The starting design is a nanobody modelled against the endoribonuclease YbeY from Candidatus Buchananbacteria.

Target sequence: MIDFSVNQLAGKTIESRHWRSWLNQVALAARFSRRAELSIAVVSAAAMQRLNRQYRGKDRPTDVLSFAERDSRDRLPKRLAVEPLGEVIICYPKAVAQARAHGRPLLDEIQRLFVHGVLHLLGYDHQTSGDAARMEGLERKILKQET

Starting nanobody: DVQLVESGGGLVQAGGSLRLSCAASGFTVGNSQMYWGRQAPGKGREWVSGIYGGSGSTAYASSVKGRFTISRDNAKNTLYLQMNNLKPEDTALYYCVKRTPLALAVYQGLPNTYYWGQGTQVTVSS

A model of the two together, with the target as the first chain:
Amino acid sequence: MIDFSVNQLAGKTIESRHWRSWLNQVALAARFSRRAELSIAVVSAAAMQRLNRQYRGKDRPTDVLSFAERDSRDRLPKRLAVEPLGEVIICYPKAVAQARAHGRPLLDEIQRLFVHGVLHLLGYDHQTSGDAARMEGLERKILKQET
Amino acid sequence: DVQLVESGGGLVQAGGSLRLSCAASGFTVGNSQMYWGRQAPGKGREWVSGIYGGSGSTAYASSVKGRFTISRDNAKNTLYLQMNNLKPEDTALYYCVKRTPLALAVYQGLPNTYYWGQGTQVTVSS
Repeated sequence: MIDFSVNQLAGKTIESRHWRSWLNQVALAARFSRRAELSIAVVSAAAMQRLNRQYRGKDRPTDVLSFAERDSRDRLPKRLAVEPLGEVIICYPKAVAQARAHGRPLLDEIQRLFVHGVLHLLGYDHQTSGDAARMEGLERKILKQET
Repeated sequence: DVQLVESGGGLVQAGGSLRLSCAASGFTVGNSQMYWGRQAPGKGREWVSGIYGGSGSTAYASSVKGRFTISRDNAKNTLYLQMNNLKPEDTALYYCVKRTPLALAVYQGLPNTYYWGQGTQVTVSS
């Protein structure tokens, strides 16, 4: 089970049942069975720009950022029963703009960004074409199982 | 400002009990990832217990499981550690620790994601 906490710092509140459902779908598709936790944030464009500048060297907002705990400079013991995965941060205004541009409900766009971010925390990436195909396949499977 | 003030330490006989408190200010305990850590003389720091965000899920180091209980009182913004059946090897400086999510730290202009209190000494005599 993946526990989570949410900091809704911008936009309309997304109910916890949605985050729970999406995490359950990702865990099932990725065959993730360990006890874990992650942090979720929904932020303004200004806050995302600051994050992207500070940690990615890009002085502009982006739609989603993931910060894996395995990449943290803080040396936390791994011996507690709940594994910290890291943090997924979603830019609310970017999600609104992208949902409109793609003709989909905002909640579906936020789900897309969140699923992508969580898969990165679980160690999926798209550096090679094989890795990209596997990650995209999981994303499509999860998102087609829609609410 | 984030502040963590531990209290409740002291000298206790083996088999005894103590309750540690951590009064928090500058943030909400109930929405935070909180820990108790400890450092015994001549040893490195170790995690003792954690309590996670809104769920309140708890975790324990194997050496204290079944004897120690982490809890929080959100109305008082306070974290607790109930320590029962204390052993001499539990002798340590005990720290209250807050983990701040990265987004919240940046949003609030905080320089760190981990904050440690000053600690409260627990000494268990045989």

Residues are numbered sequentially along each chain, not by an antibody scheme. The binder's CDR1 and CDR2 meet the target's strands at Asp3, Arg35 and Glu37, while CDR3 stretches from the target's Glu69 and Glu87 to the helix bearing Leu51 and Tyr55. Framework Trp47 rests against a target loop around Leu80. All structures and binding outcomes here are computational predictions, not measurements. The starting design serves as the first lead.

For the mutant carrying Ala103 to Met, association with the target is predicted to be disfavored relative to the current lead. This CDR3 alanine lies against the target's Ile89 and makes a backbone hydrogen bond to Glu87. Methionine keeps both and reaches the target's Leu51, but the binder's Ala59 loses the target's Leu80. The longer side chain may be harder to accommodate without disturbing the fit elsewhere.

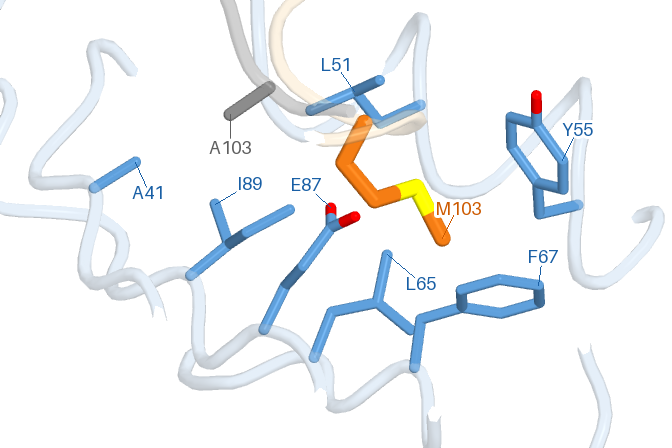
Ala103 to Met near the target's Leu51, Glu87 and Ile89, with the old side chain gray, the new one orange and target residues blue. Dashes in these pictures mark polar contacts in a single prediction; the text counts only contacts that most of the models share.

The predicted verdict on Tyr35 to Gln, Leu104 to Phe and Tyr107 to Phe together is greatly reduced binding. In the lead, Tyr35 of CDR1 meets the target's Leu80, while in CDR3 Leu104 grazes its Asn7 and Leu9, and Tyr107 covers its Leu9 and Ala47. The mutant cannot be placed reliably, so no new contacts can be read and no single mutation blamed.

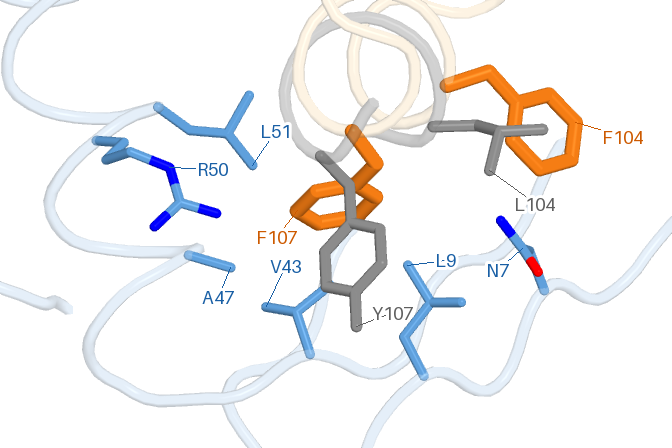
Tyr107 to Phe and Leu104 to Phe near the target's Asn7, Leu9 and Ala47.

If Ser57 to Ala, Arg99 to Asn and Leu104 to Asn are introduced, binding is expected to be severely impaired. The mutations remove a CDR2 hydroxyl that bonds to the target's Asp3, a CDR3 charge that pairs with its Glu69, and a nonpolar side chain near its Leu9. Any could matter, and again no dependable binding arrangement emerges.

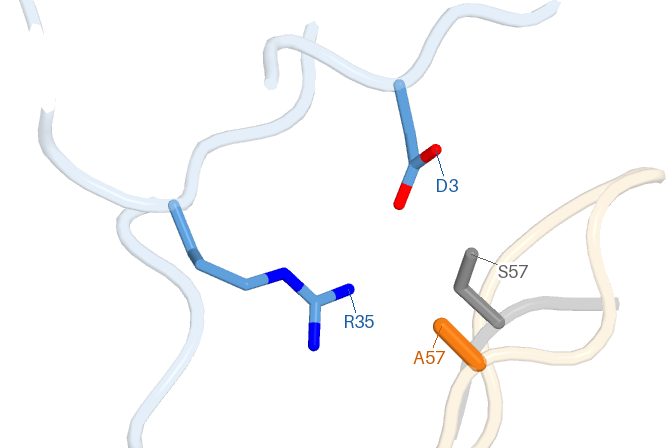
Ser57 to Ala beside the target's Asp3 and Arg35.

The mutant bearing Leu104 to Gly is predicted to engage the target less tightly than the current lead does. Leucine brushes the target's Asn7 and Leu9, whereas glycine retains only a faint contact with Asn7. Even light nonpolar cover may be useful here, and glycine may also loosen the loop.

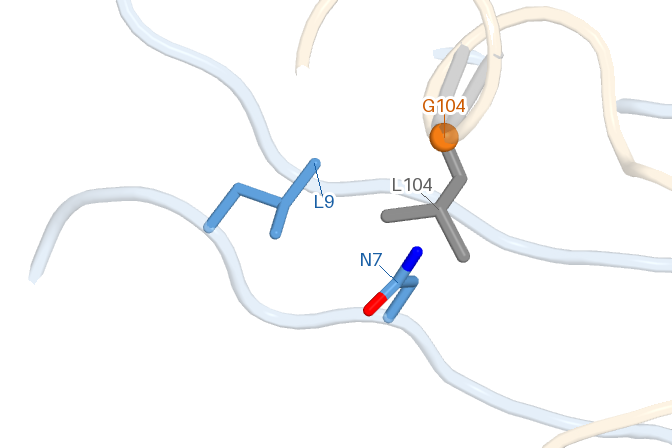
Leu104 to Gly beside the target's Asn7 and Leu9.

With Leu104 to Phe alone, predicted association is likewise disfavored relative to the lead. The ring sits more fully against the target's Leu9, and the binder's Arg99 gains a salt bridge to the target's Glu87, so the contacts do not explain the decline. Together with the glycine result, this suggests that leucine's intermediate size suits the site.

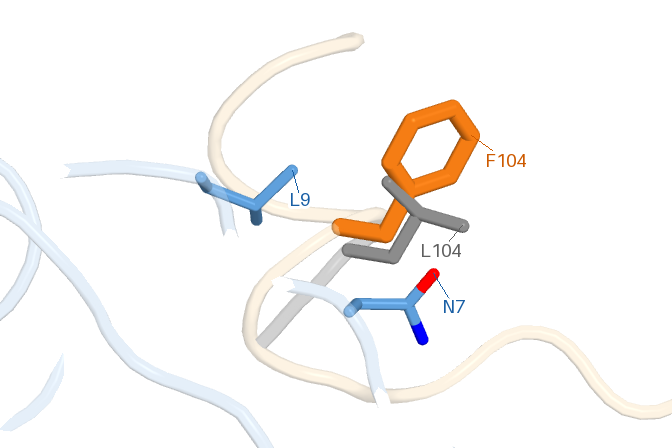
Leu104 to Phe beside the target's Asn7 and Leu9.

The computed verdict on Tyr114 to Lys is essentially unchanged binding, and the lead stays. This CDR3 tyrosine leans on the target's Asp74, and lysine keeps that contact while adding a salt bridge. The charge pair may only offset the lost ring and the cost of drawing charges out of water.

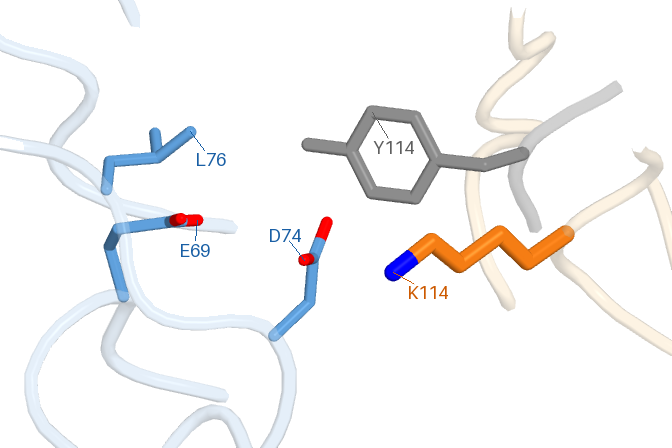
Tyr114 to Lys near the target's Glu69, Asp74 and Leu76.

If Asn112 to Lys is introduced, binding is predicted to improve, and this mutant becomes the current lead. Neither residue at this CDR3 position contacts the target consistently. Elsewhere, the binder's Ser55 gains a hydrogen bond to the target's Asp3, and Trp47 loses the target's Leu76. The benefit appears indirect, perhaps through loop shape or attraction to the target's acidic residues.

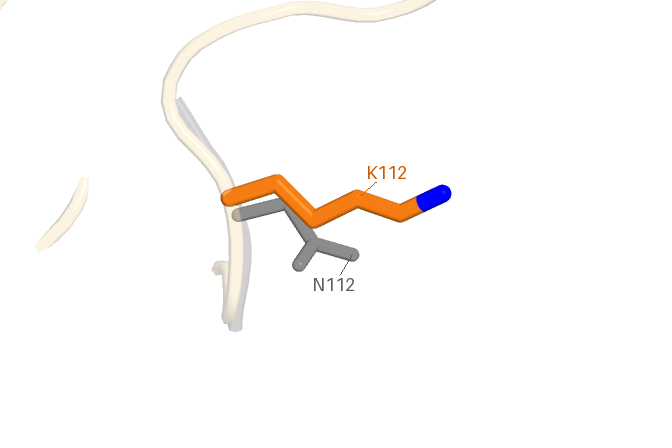
Asn112 to Lys, with no target residue close enough to be drawn.

The mutant bearing Leu104 to Arg, Val106 to Gly and Tyr114 to Val is expected to engage the target far less tightly than the current lead does. In that lead, these CDR3 residues rest on the target's Leu9, Leu51 and Leu76, respectively. Charging one and shrinking the others plausibly strips away hydrophobic support, although the mutant's placement is too uncertain to show how.

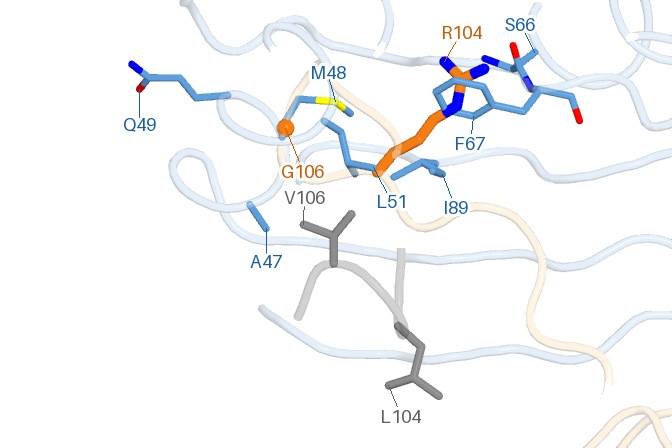
Leu104 to Arg and Val106 to Gly, with the mutant laid onto the earlier design's pose, near the target's Ala47, Leu51 and Ile89.

For the mutant carrying Thr113 to Val, modelled association is disfavored relative to the lead. A methyl replaces a hydroxyl in CDR3, and either residue only skims the target's Asp74. The binder's Tyr114 gains a hydrogen bond to the target's Glu69, leaving the decline unexplained by contacts.

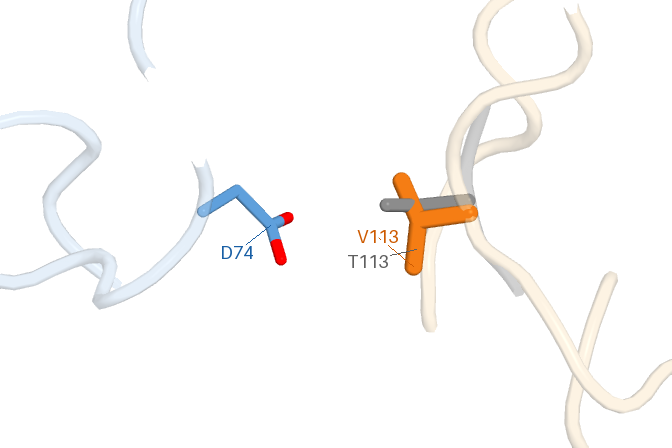
Thr113 to Val beside the target's Asp74.

The predicted verdict on Gln33 to Asn, Gly54 to Asn and Ser57 to Gly is improved binding, and all three pass into the current lead. In CDR1, the shorter Asn33 preserves the hydrogen bond to the target's Glu37. In CDR2, Gly54 hardly reached the target's Phe4, but Asn54 lies along Phe4, Ser5 and Val6, pairing backbone to backbone with Phe4 and bonding to the backbone of Val6. Gly57 binds the target's Asp3 through its backbone in place of the serine hydroxyl.

The binder's Asn31, Tyr52 and Ser55 also gain contacts with this strand, while its Tyr35 loses the target's Leu80. An exposed strand edge offers backbone groups that an amide can satisfy, making Asn54 a plausible contributor, though its effect is not isolated.

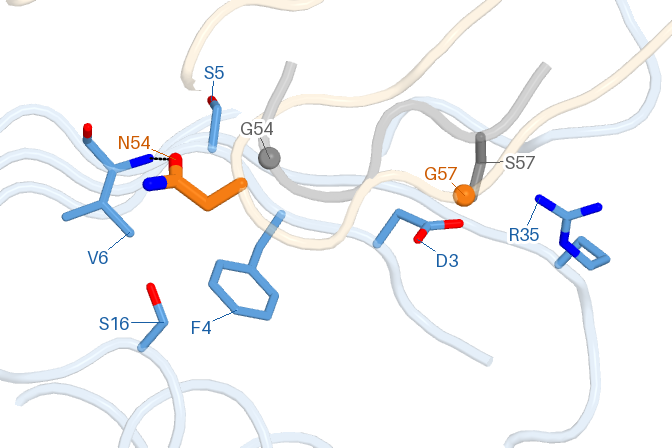
Gly54 to Asn and Ser57 to Gly along the target's Asp3, Phe4, Ser5 and Val6.

If Leu102 to Arg, Tyr107 to Glu and Thr113 to Val are introduced into CDR3, a severe impairment of binding is predicted. Arg102 keeps leucine's contact with the target's Tyr55 and backbone bond to Glu87, adding Phe67 and a salt bridge to Glu87. Glu107 pairs with the target's Arg50 and still meets Leu9, but gives up Ala47. Position 113 stays clear of the target. Meanwhile, the binder's Asn54 loses its backbone pairing with the target's Phe4. The new salt bridges apparently cannot compensate for the lost ring and loosened strand contact.

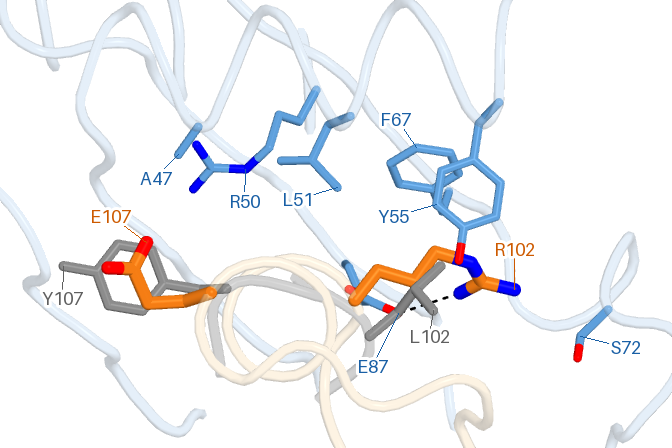
Leu102 to Arg and Tyr107 to Glu near the target's Ala47, Arg50, Tyr55, Phe67 and Glu87.

The mutant bearing Asn33 to Asp, Asn54 to Gly and Thr113 to Val is predicted to engage the target far less tightly than the lead does, and it sits differently. Asp33 loses the bond to the target's Glu37, which may repel it, and only grazes Ser39. Gly54 gives up the hold on the target's strand from Phe4 to Val6, and Val113 makes no lasting contact. The binder's Tyr52 also leaves the target's Asp3 and Val82.

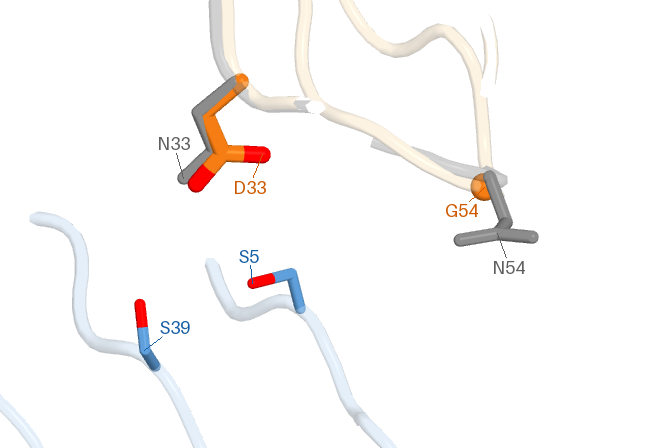
Asn54 to Gly and Asn33 to Asp, with the old binder laid onto the new pose, near the target's Ser5 and Ser39.

For the mutant carrying Gly57 to Thr, Thr58 to Val and Val106 to Phe, computed association is strongly disfavored relative to the lead. Thr57 bonds to the target's Asp3 by its side chain instead of its backbone, and Val58 loses the backbone bond to the target's Arg35. Phe106 keeps the target's Leu51 but trades Tyr55 for Arg50 and Gln54. The binder's Asn54 again loses its backbone pairing, suggesting that added bulk in one loop or the other displaces CDR2.

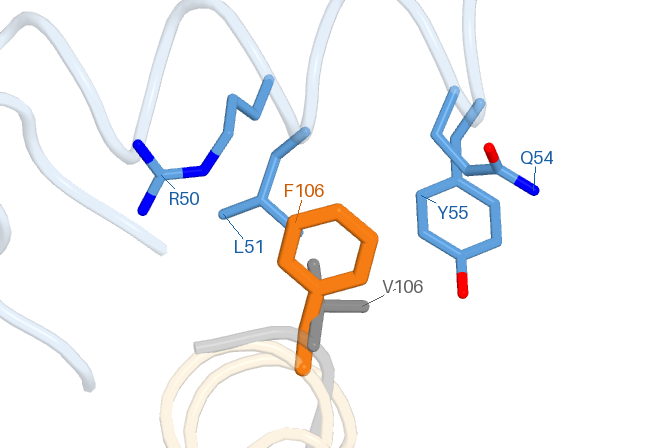
Val106 to Phe against the target's Arg50, Leu51, Gln54 and Tyr55.

The predicted verdict on Leu102 to Arg, Gln108 to Tyr and Thr113 to Val is improved binding, and this mutant becomes the current lead. Arg102 again lies against the target's Tyr55 and Phe67 and pairs with Glu87, a setting suited to a long chain with a positive tip. Position 108 of CDR3 makes no stable contact before or after. Val113 now rests on the target's Asp74 and bonds to it through the backbone. The binder's Asn33 and Tyr35 gain bonds to the target's Leu38 backbone and Glu37, respectively, although its Asn31, Trp47 and Thr58 lose contacts.

Arg102 and Val113 fared much worse alongside Glu107, and Val113 was unfavorable alone in an earlier lead. Their value therefore seems to depend on context, and none of the three mutations can claim the gain.

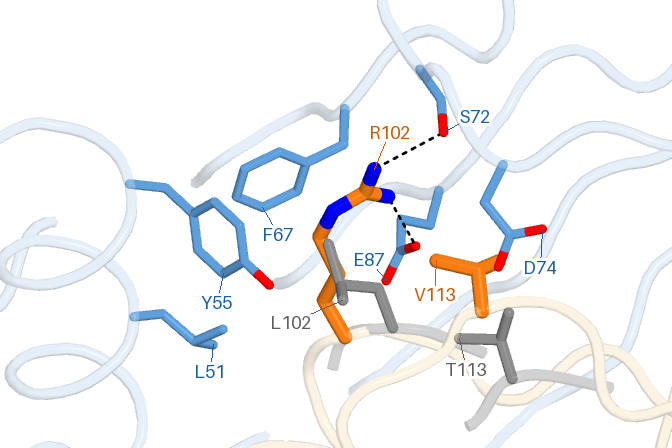
Leu102 to Arg and Thr113 to Val near the target's Tyr55, Phe67, Asp74 and Glu87.

If Asn54 to Gly, Arg102 to Ile and Tyr107 to Glu are introduced, binding is expected to be greatly impaired. Gly54 again releases the target's strand. Ile102 retains the contacts with the target's Tyr55 and Phe67 but cannot form the salt bridge to Glu87. Glu107 pairs with the target's Arg50, at the price of tyrosine's contact with Ala47 and hydrogen bond to Ser44. Losses at several separate sites probably add up.

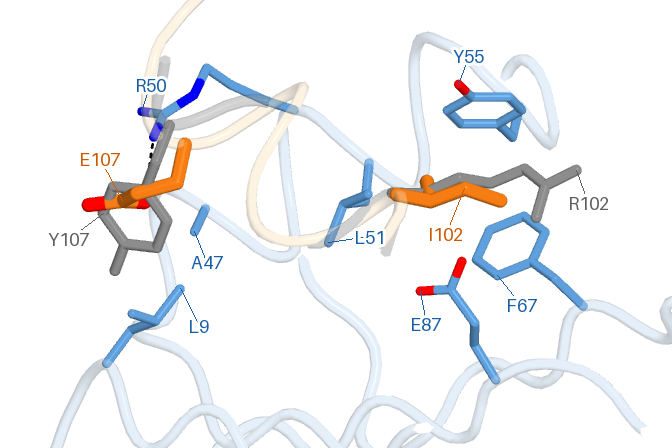
Arg102 to Ile and Tyr107 to Glu near the target's Ala47, Arg50, Tyr55, Phe67 and Glu87.

The mutant bearing Asn33 to Thr, Gly57 to Glu and Thr58 to Ser is predicted to engage the target far less tightly than the current lead does. Thr33 loses the bonds to the target's Glu37 and Leu38, and the binder's Tyr35 also leaves Glu37. Glu57 puts a negative charge beside the target's Asp3, where repulsion is likely. Ser58 restores a backbone bond to the target's Arg35, evidently too little to compensate.

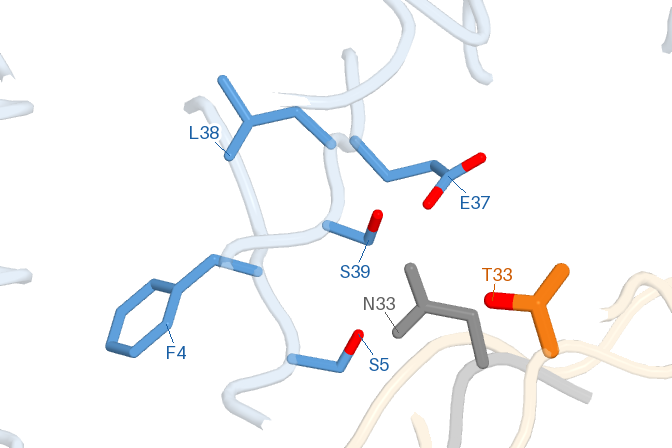
Asn33 to Thr near the target's Glu37, Leu38 and Ser39.

The best design overall is thus the current lead, which carries Gln33 to Asn, Gly54 to Asn, Ser57 to Gly, Leu102 to Arg, Gln108 to Tyr, Asn112 to Lys and Thr113 to Val. It is predicted to bind far better than the start, with a confidently modelled interface.

Final nanobody: DVQLVESGGGLVQAGGSLRLSCAASGFTVGNSNMYWGRQAPGKGREWVSGIYGNSGGTAYASSVKGRFTISRDNAKNTLYLQMNNLKPEDTALYYCVKRTPRALAVYYGLPKVYYWGQGTQVTVSS

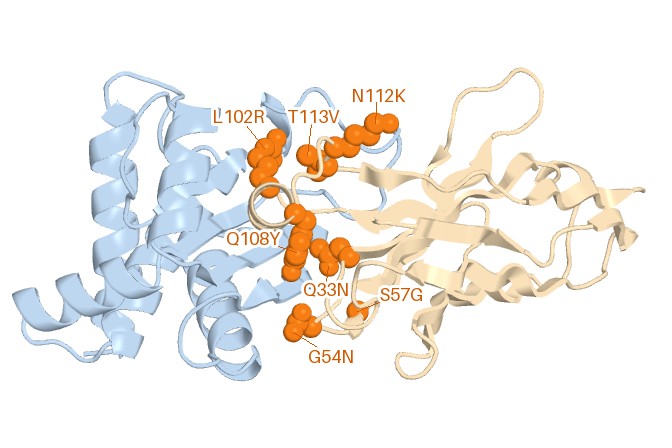
The whole final complex, with the target pale blue, the binder pale orange and the side chains that differ from the start as orange spheres.

Against this target, the predictions favor a CDR2 that hugs the strand from Asp3 to Val6, with an amide at binder position 54, a hydroxyl at 55 and glycine at 57. They favor neutral hydrogen-bonding side chains, Asn33 and Tyr35, facing the target's Glu37. In CDR3, the preferred design sets Arg99 and Arg102 against the target's Glu69 and Glu87, modest nonpolar residues at 103, 104 and 106 against its Ile89, Leu9 and Leu51, and Tyr107 over its Leu9 and Ala47. Binder positions 113 and 114 meet the target's Asp74 loop, while Lys112 helps without steady contact. Many of these preferences rest on combined mutations or on contacts alone.

The predictions disfavor extra bulk at binder positions 103 and 104, and glycine at 104. Less certainly, they disfavor acidic side chains at 33, 57 and 107, and reverting Asn54 to glycine. An added contact or salt bridge does not by itself signal a better design, particularly when the hold on the target's strands is weakened.